Q: The target is the Activator of Hsp90 ATPase homologue 1/2-like C-terminal domain-containing protein from Bacillales: MPITPEQAWAFLTSSEGAKLWLGHVANLTFSEGETFTSSDGISGQFRVVKPFRQFRLKWSMKDWEKPSTLQIRLLSDKPDQTTISFHQENLDHENTREQMKLHWEEVLNEIKQKFSMMERG

The starting binder is a nanobody, numbered sequentially along its chain: AVQLQASGGGFVQPGGSLRLSCAASGFIFPFFHMGWFRQAPGKEREFVSYINRHGDTTYYEDSVKGRFTISRDNSKNTVYLQMNSLRAEDTATYYCAAGIRRKNYRRPSEYDYWGQGTQVTVSS

In silico complex, binder last:
């Protein structure tokens, strides 16, 4: 994406951006150890928070027997270019893994659309 | 197994109201945008309404705008269509559909799962 890691981080931690990967959650601080529960049935706990670089968190849906681990990395090979990577582990069922893969792809498309609209503006 | 169970159809007089429900199971409902489509005998299936996965963006086909309201409750895995000021032209089988991709929400081909439908008949 044609944005800096700082711009990507600012969006992911904004209320609009956080909604995309965490659902509707009030008053997040994005601090290590912070727990959350969204009205959409997403819950978790931040384990690693490295500003402009990385999140690692427990991430679960309401009816899951155990949480997954979600990692988001901001990868910058060039100035003003950032790759946002979603990687998720500890998904026990193939159908769940497939749905989660499609979900993160759609989240990335939503983020890309947001920054494409800013470029047109 | 994925199921989308539509209900709430029936017979009403013109100007009447109905509320359709579509209960979902077998997939992670909060990840999916939802649509309502309808099909009258001898016609192609047409778009009625859309709601995004968060419930904060909705679209309507022009002929139903202002009369129909789509909503969802992710805690109940259910999408709704409130239909007011019904007209004879609204007579159709109404189908709910679920899709994970947001592209071309008006096209039936963009939806992954479909309900079996519920009949709405507005007597003339």
């Amino acid at each position: 994406m044609p944005i800096t890691p700082e711009q990507a981080w600012a969006f992911l931690t904004s209320s609009e951006g956080a909604k995309l990967w965490l659902g509707h959650v009030a008053n997040l601080t994005f601090s290590e150890g912070e727990t959350f529960t969204s009205s959409d049935g997403i819950s978790g706990q931040f384990r690693v928070v490295k500003p402009f670089r990385q999140f690692r968190l427990k991430w679960s849906m309401k009816d899951w027997e155990k949480p997954s681990t979600l990692q988001i990395r901001l990868l910058s090979d060039k100035p003003d270019q950032t790759t946002i990577s979603f990687h998720q582990e500890n998904l026990d069922h193939e159908n769940t893994r497939e749905q989660m893969k499609l979900h993160w792809e759609e989240v990335l498309n939503e983020i890309k659309q947001k920054f494409s609209m800013m470029e047109r503006g | 197994a994925v199921q989308l169970q539509a209900s709430g159809g029936g017979f009403v007089q013109p100007g009447g109201s109905l509320r359709l429900s579509c209960a979902a199971s077998g997939f992670i409902f909060p990840f999916f945008h939802m649509g309502w489509f309808r099909q009258a005998p001898g016609k192609e299936r047409e778009f009625v309404s859309y709601i995004n996965r968060h419930g904060d963006t909705t679209y309507y086909e022009d002929s139903v705008k202002g009369r129909f309201t789509i909503s969802r409750d992710n805690s109940k895995n259910t999408v709704y269509l409130q239909m007011n000021s019904l007209r004879a032209e609204d007579t159709a089988t109404y189908y709910c559909a679920a899709g994970i991709r947001r592209k071309n929400y008006r096209r039936p081909s963009e939806y992954d799962y479909w309900g079996q439908g519920t009949q709405v008949t507005v007597s003339s």

A: Every structure and outcome here is a computed prediction, plausible but untested by experiment.

Q: What does changing the binder's arginine 101 to leucine, in CDR3, do?

A: The design is predicted to bind more tightly and becomes the parent for further edits. Arg101 only grazes target Glu106, whereas leucine lies against the target's helical Leu102, Glu105 and Glu106. A compact hydrophobic side chain probably suits that leucine and the glutamates' carbon stems. Binder His33 also gains packing and a hydrogen bond with Glu106.

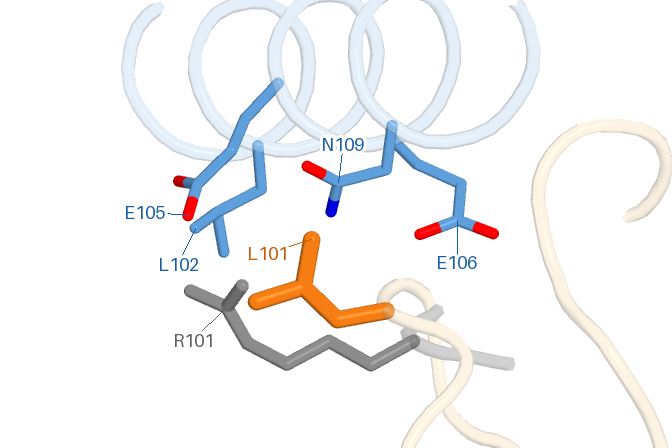
Arginine 101 (gray) to leucine (orange), with target Leu102, Glu105, Glu106 and Asn109 (blue). Each close-up shows one of several predicted models, with close polar atoms joined by dashes; only those that persist from model to model count as bonds in the text.

Q: What about leucine 101 to valine with arginine 102 to lysine?

A: This pair is predicted to bind far more weakly, so the parent stays. Neither new residue holds a lasting contact: Leu101's packing disappears, as does binder Arg102's backbone hydrogen bond to target Glu106. Valine may be too short, though the round cannot separate the edits.

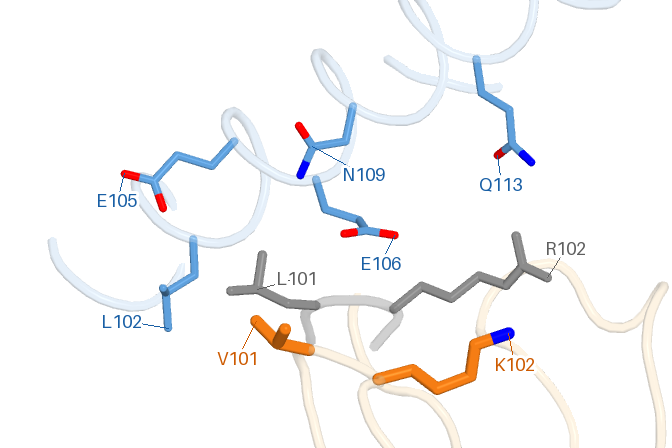
Leucine 101 to valine and arginine 102 to lysine, with target Leu102, Glu105 and Glu106.

Q: And phenylalanine 32 to tyrosine in CDR1, with histidine 54 to phenylalanine in CDR2?

A: Predicted binding is tighter, and both edits carry forward. Phe54 rests on target Lys19 and Leu20 as histidine does, without the hydrogen bond to target Glu110, while Tyr32 has less contact with target Gln99 than Phe32. The contacts do not explain the gain, although a more hydrophobic ring may suit Leu20.

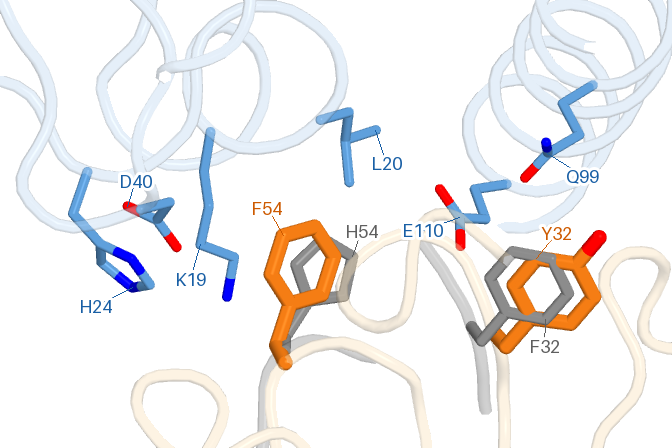
Histidine 54 to phenylalanine and phenylalanine 32 to tyrosine, with target Lys19, Leu20, Gln99 and Glu110.

Q: How does arginine 53 to histidine in CDR2 fare, with lysine 103 to glutamate in CDR3?

A: It is predicted to bind far more weakly and is dropped. In the parent, Arg53 hydrogen-bonds to the backbone of target Leu20 and forms a salt bridge with target Glu110, while binder Lys103 has no stable partner. The variant cannot be placed reliably on the target, and losing arginine's reach and charge is the likelier cause.

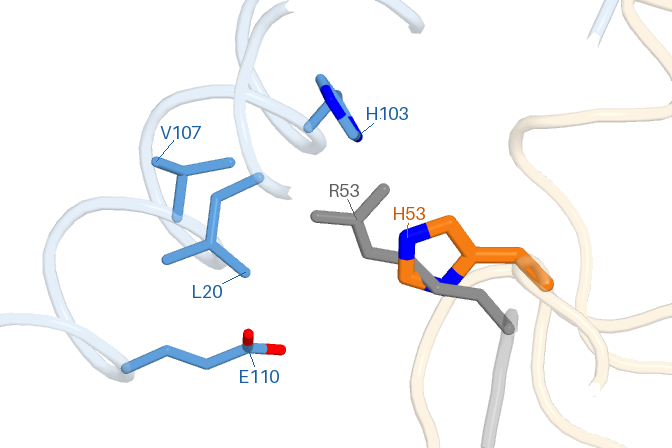
Arginine 53 to histidine, with target Leu20, His103, Val107 and Glu110.

Q: What comes of phenylalanine 31 to isoleucine in CDR1, with phenylalanine 54 to histidine?

A: Predicted binding is about the same, so the parent remains. Phe31 touches target Trp59, Met61, Met100 and His103; the smaller Ile31 touches Gln99 and His103. His54 keeps target Lys19 and Leu20. Binder Ile28 and Tyr32 gain contacts, while Ile100 loses target His103. The edits could each be neutral or could cancel.

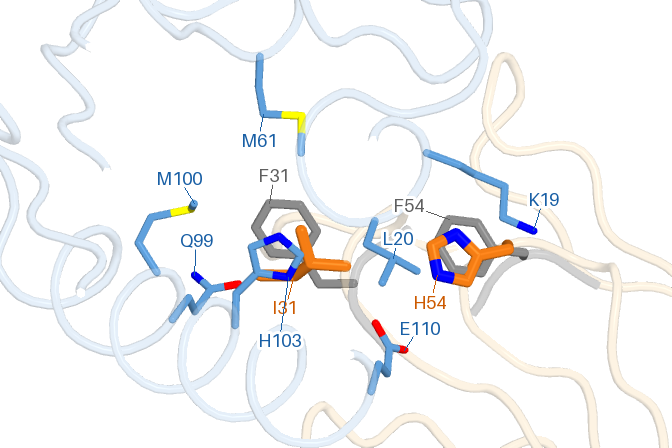
Phenylalanine 31 to isoleucine and phenylalanine 54 to histidine, with target Lys19, Leu20, Gln99 and His103.

Q: And phenylalanine 54 to histidine with leucine 101 to arginine?

A: That combination is predicted to bind far more weakly, and neither edit stays. His54 still meets target Lys19 and Leu20 and adds His24, but Arg101 merely brushes target Glu106, and binder Arg102 loses its backbone hydrogen bond there. Given the first round, losing leucine probably explains much of the drop.

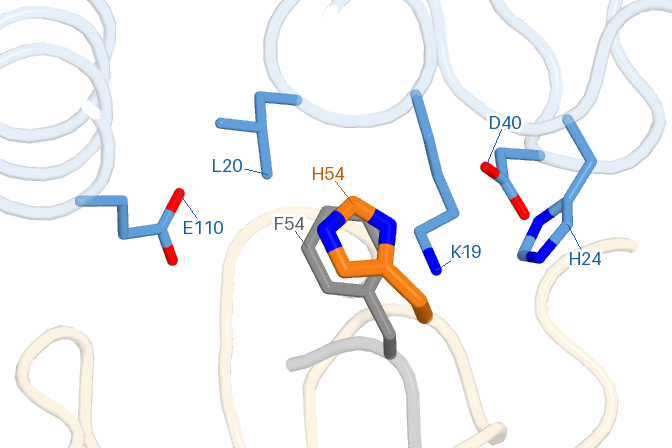
Phenylalanine 54 to histidine, with target Lys19, Leu20 and His24.

Q: What about arginine 53 to tryptophan with lysine 103 to leucine?

A: Much weaker binding is predicted, and the parent stands. No trustworthy bound arrangement emerges. Tryptophan is large but uncharged, so it cannot reproduce Arg53's salt bridge to target Glu110. That suggests bulk is no substitute, though both rounds at position 53 also alter binder position 103.

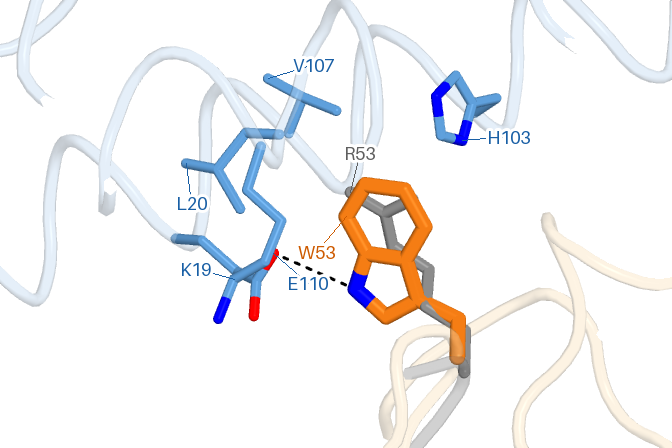
Arginine 53 to tryptophan, with target Leu20, His103, Val107 and Glu110.

Q: What does phenylalanine 27 to aspartate do in CDR1?

A: The variant is predicted to bind more weakly and is set aside. Phe27 only skims target Gln99, while Asp27 hydrogen-bonds to target Trp64. Binder Tyr32 and Tyr113 gain hydrogen bonds to Gln99, but binder Ile28 loses its backbone bond to it, which may matter more.

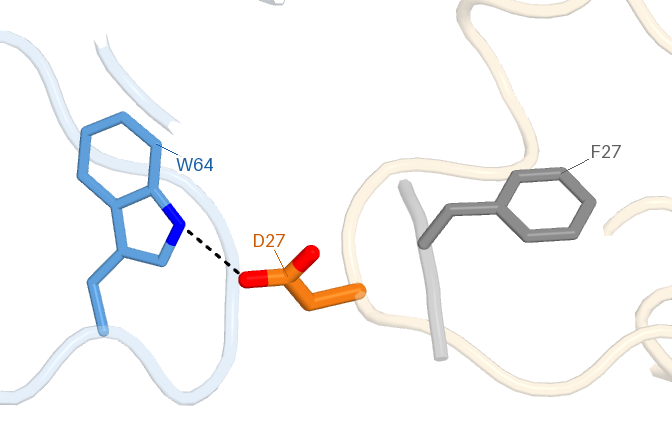
Phenylalanine 27 to aspartate, with target Trp64 and the parent overlaid on the new pose.

Q: And isoleucine 100 to threonine in CDR3?

A: This single edit is predicted to weaken binding greatly, so isoleucine stays. Ile100 sits against target Leu102 and His103, whereas the smaller, more polar threonine keeps no consistent contact. Binder His33 also lets go of target Glu106, and binder Leu101 of Leu102, suggesting that Ile100 helps seat its neighbours on the helix.

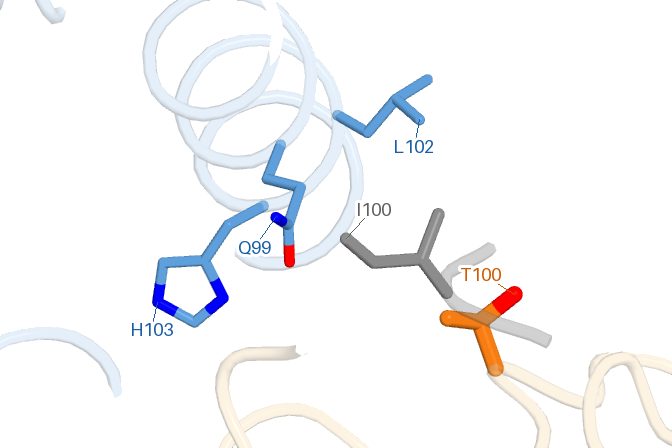
Isoleucine 100 to threonine, with target Gln99, Leu102 and His103.

Q: How about leucine 101 to arginine with asparagine 104 to serine?

A: The design is predicted to bind more weakly and is not kept. Arg101 trades leucine's packing for glancing contact with target Glu105, Glu106 and Asn109, and binder His33 loses its hold on Glu106. Neither residue at binder position 104 engages the target steadily, which points again to position 101.

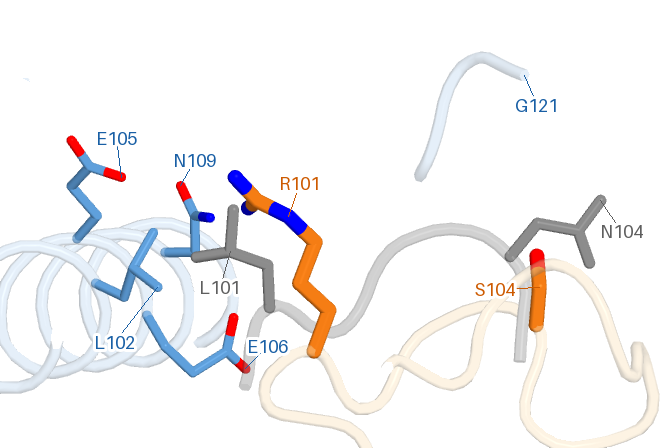
Leucine 101 to arginine and asparagine 104 to serine, with target Leu102, Glu105, Glu106 and Asn109.

Q: What follows from isoleucine 28 to glutamine in CDR1, with phenylalanine 54 to aspartate?

A: Binding is predicted to be far weaker, leaving the parent unchanged. Ile28 normally lies against target Gln99, and Phe54 against target Lys19 and Leu20, but this variant has no dependable placement. Making both hydrophobic residues polar plausibly costs that packing; their separate shares are unknown.

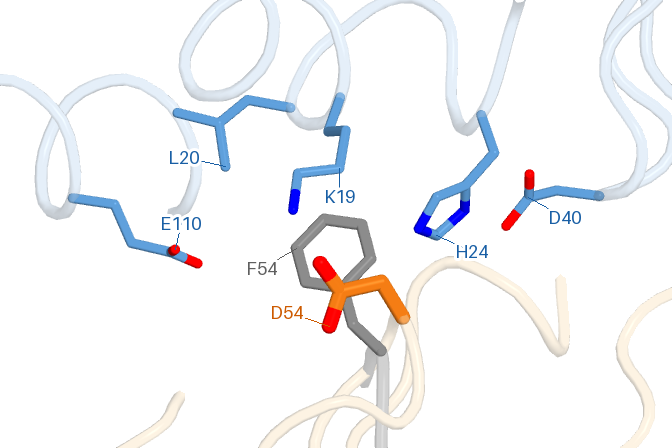
Phenylalanine 54 to aspartate, with target Lys19, Leu20, Asp40 and Glu110.

Q: And phenylalanine 27 to arginine?

A: It is predicted to bind more weakly, so Phe27 remains. Where phenylalanine hardly meets the target, arginine packs against target Trp64 and His93, forms a salt bridge with Asp92, and hydrogen-bonds to His93 and Thr96. Yet binder Ile28 again loses its backbone bond to target Gln99. Either charge at position 27 may pull the loop out of register.

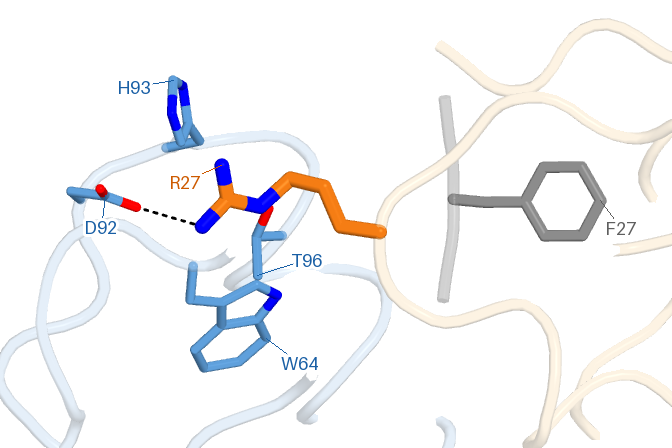
Phenylalanine 27 to arginine, with target Trp64, Asp92, His93 and Thr96 and the parent overlaid on the new pose.

Q: What about phenylalanine 31 to isoleucine with the binder's glutamate 110 to aspartate, in CDR3?

A: This design is predicted to bind more tightly and becomes the parent. Ile31 again exchanges target Trp59, Met61 and Met100 for Gln99, keeping His103. Binder Ile28 regains Met61, and Tyr32 packs and hydrogen-bonds with Gln99. Binder position 110 has no persistent contact before or after. CDR1 may fit better, but neither edit is tested alone.

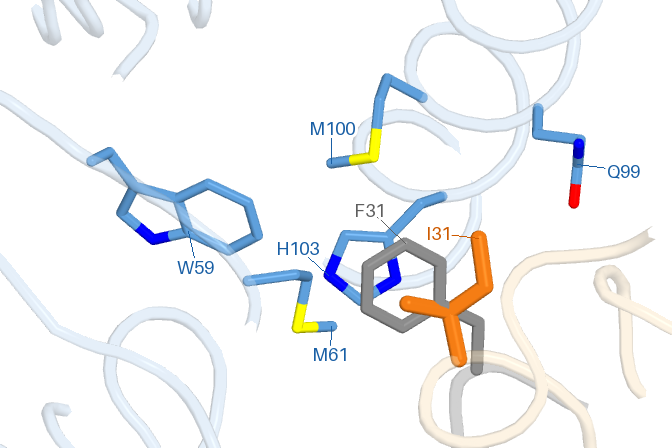
Phenylalanine 31 to isoleucine, with target Trp59, Met61, Gln99, Met100 and His103.

Q: And proline 30 to serine in CDR1, with glycine 99 to methionine in CDR3?

A: Tighter binding is predicted, and both edits join the parent. Pro30 lightly touches target Asp40 and Met61, and Ser30 only Met61. Binder position 99 makes no regular contact either way, and Tyr32 loses its grip on target Gln99. These contacts leave the improvement unexplained.

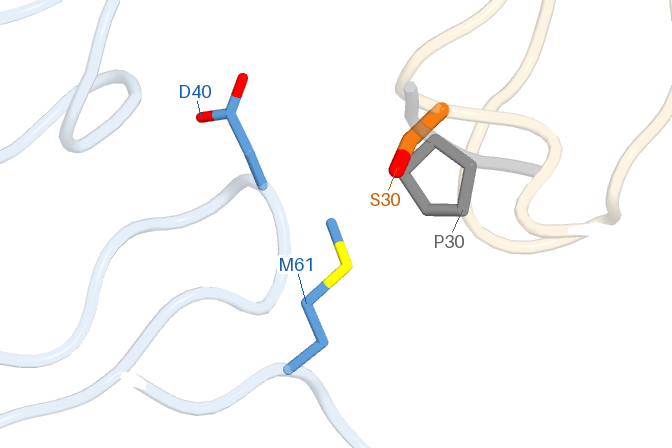
Proline 30 to serine, with target Asp40 and Met61.

Q: What does arginine 102 to proline do?

A: The result is predicted to bind more weakly, so arginine is retained. Proline rests against target Glu106, but Arg102's backbone hydrogen bond to that residue is gone. Proline has no backbone NH to donate, a likely reason for the loss.

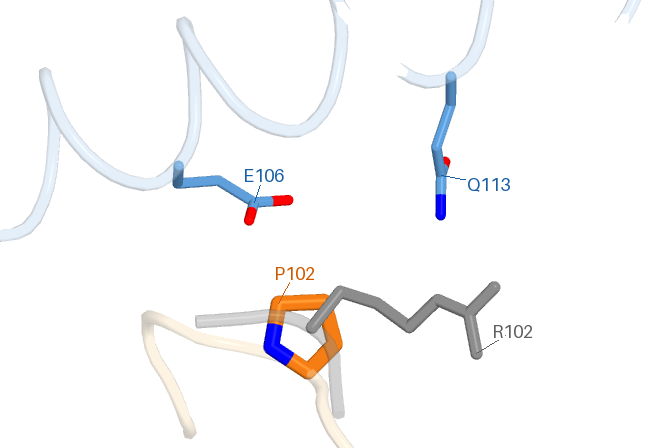
Arginine 102 to proline, with target Glu106 and Gln113.

Q: How about isoleucine 100 to asparagine with leucine 101 to lysine?

A: The pair is predicted to bind far more weakly and is discarded. Of Ile100's target partners, Gln99, Leu102 and His103, asparagine keeps only Leu102. Lys101 packs and forms a salt bridge with target Glu105 but gives up Leu102 and Glu106. The new charge pair apparently cannot repay the lost hydrophobic packing.

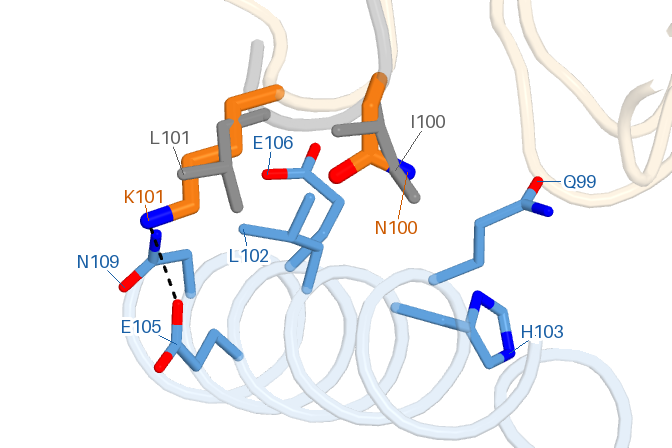
Isoleucine 100 to asparagine and leucine 101 to lysine, with target Gln99, Leu102, His103, Glu105 and Glu106.

Q: Which design comes out best overall?

A: The current parent, carrying Ser30, Ile31, Tyr32, Phe54, Met99, Leu101 and Asp110, is predicted to bind far more tightly than the start, with a confidently modelled interface. Its sequence is: AVQLQASGGGFVQPGGSLRLSCAASGFIFSIYHMGWFRQAPGKEREFVSYINRFGDTTYYEDSVKGRFTISRDNSKNTVYLQMNSLRAEDTATYYCAAMILRKNYRRPSDYDYWGQGTQVTVSS

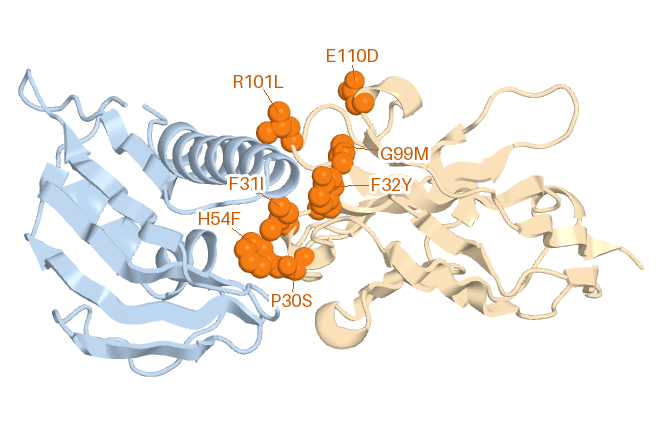
The final complex, with the target pale blue, the binder pale orange and side chains that differ from the start as orange spheres.

Q: What does this target want from a binder?

A: The predictions favor hydrophobic side chains against the target's helical stretch from Gln99 to Glu106, despite its acidic residues. Binder Ile100 and Leu101 supply them from CDR3, and Ile28 and Ile31 from CDR1. In CDR2, they favor a long, positive Arg53 reaching target Glu110 and Leu20, and a ring at position 54 over Lys19 and Leu20. Binder Asp56 pairs with target Lys19, and binder His33 with target Glu106, though neither is varied.

They also favor preserving the backbone hydrogen bonds from binder Ile28 to target Gln99 and from binder Arg102 to target Glu106. They disfavor a charge at binder position 27, proline at 102, and polar or charged replacements at 100 and 101, even where these add a salt bridge.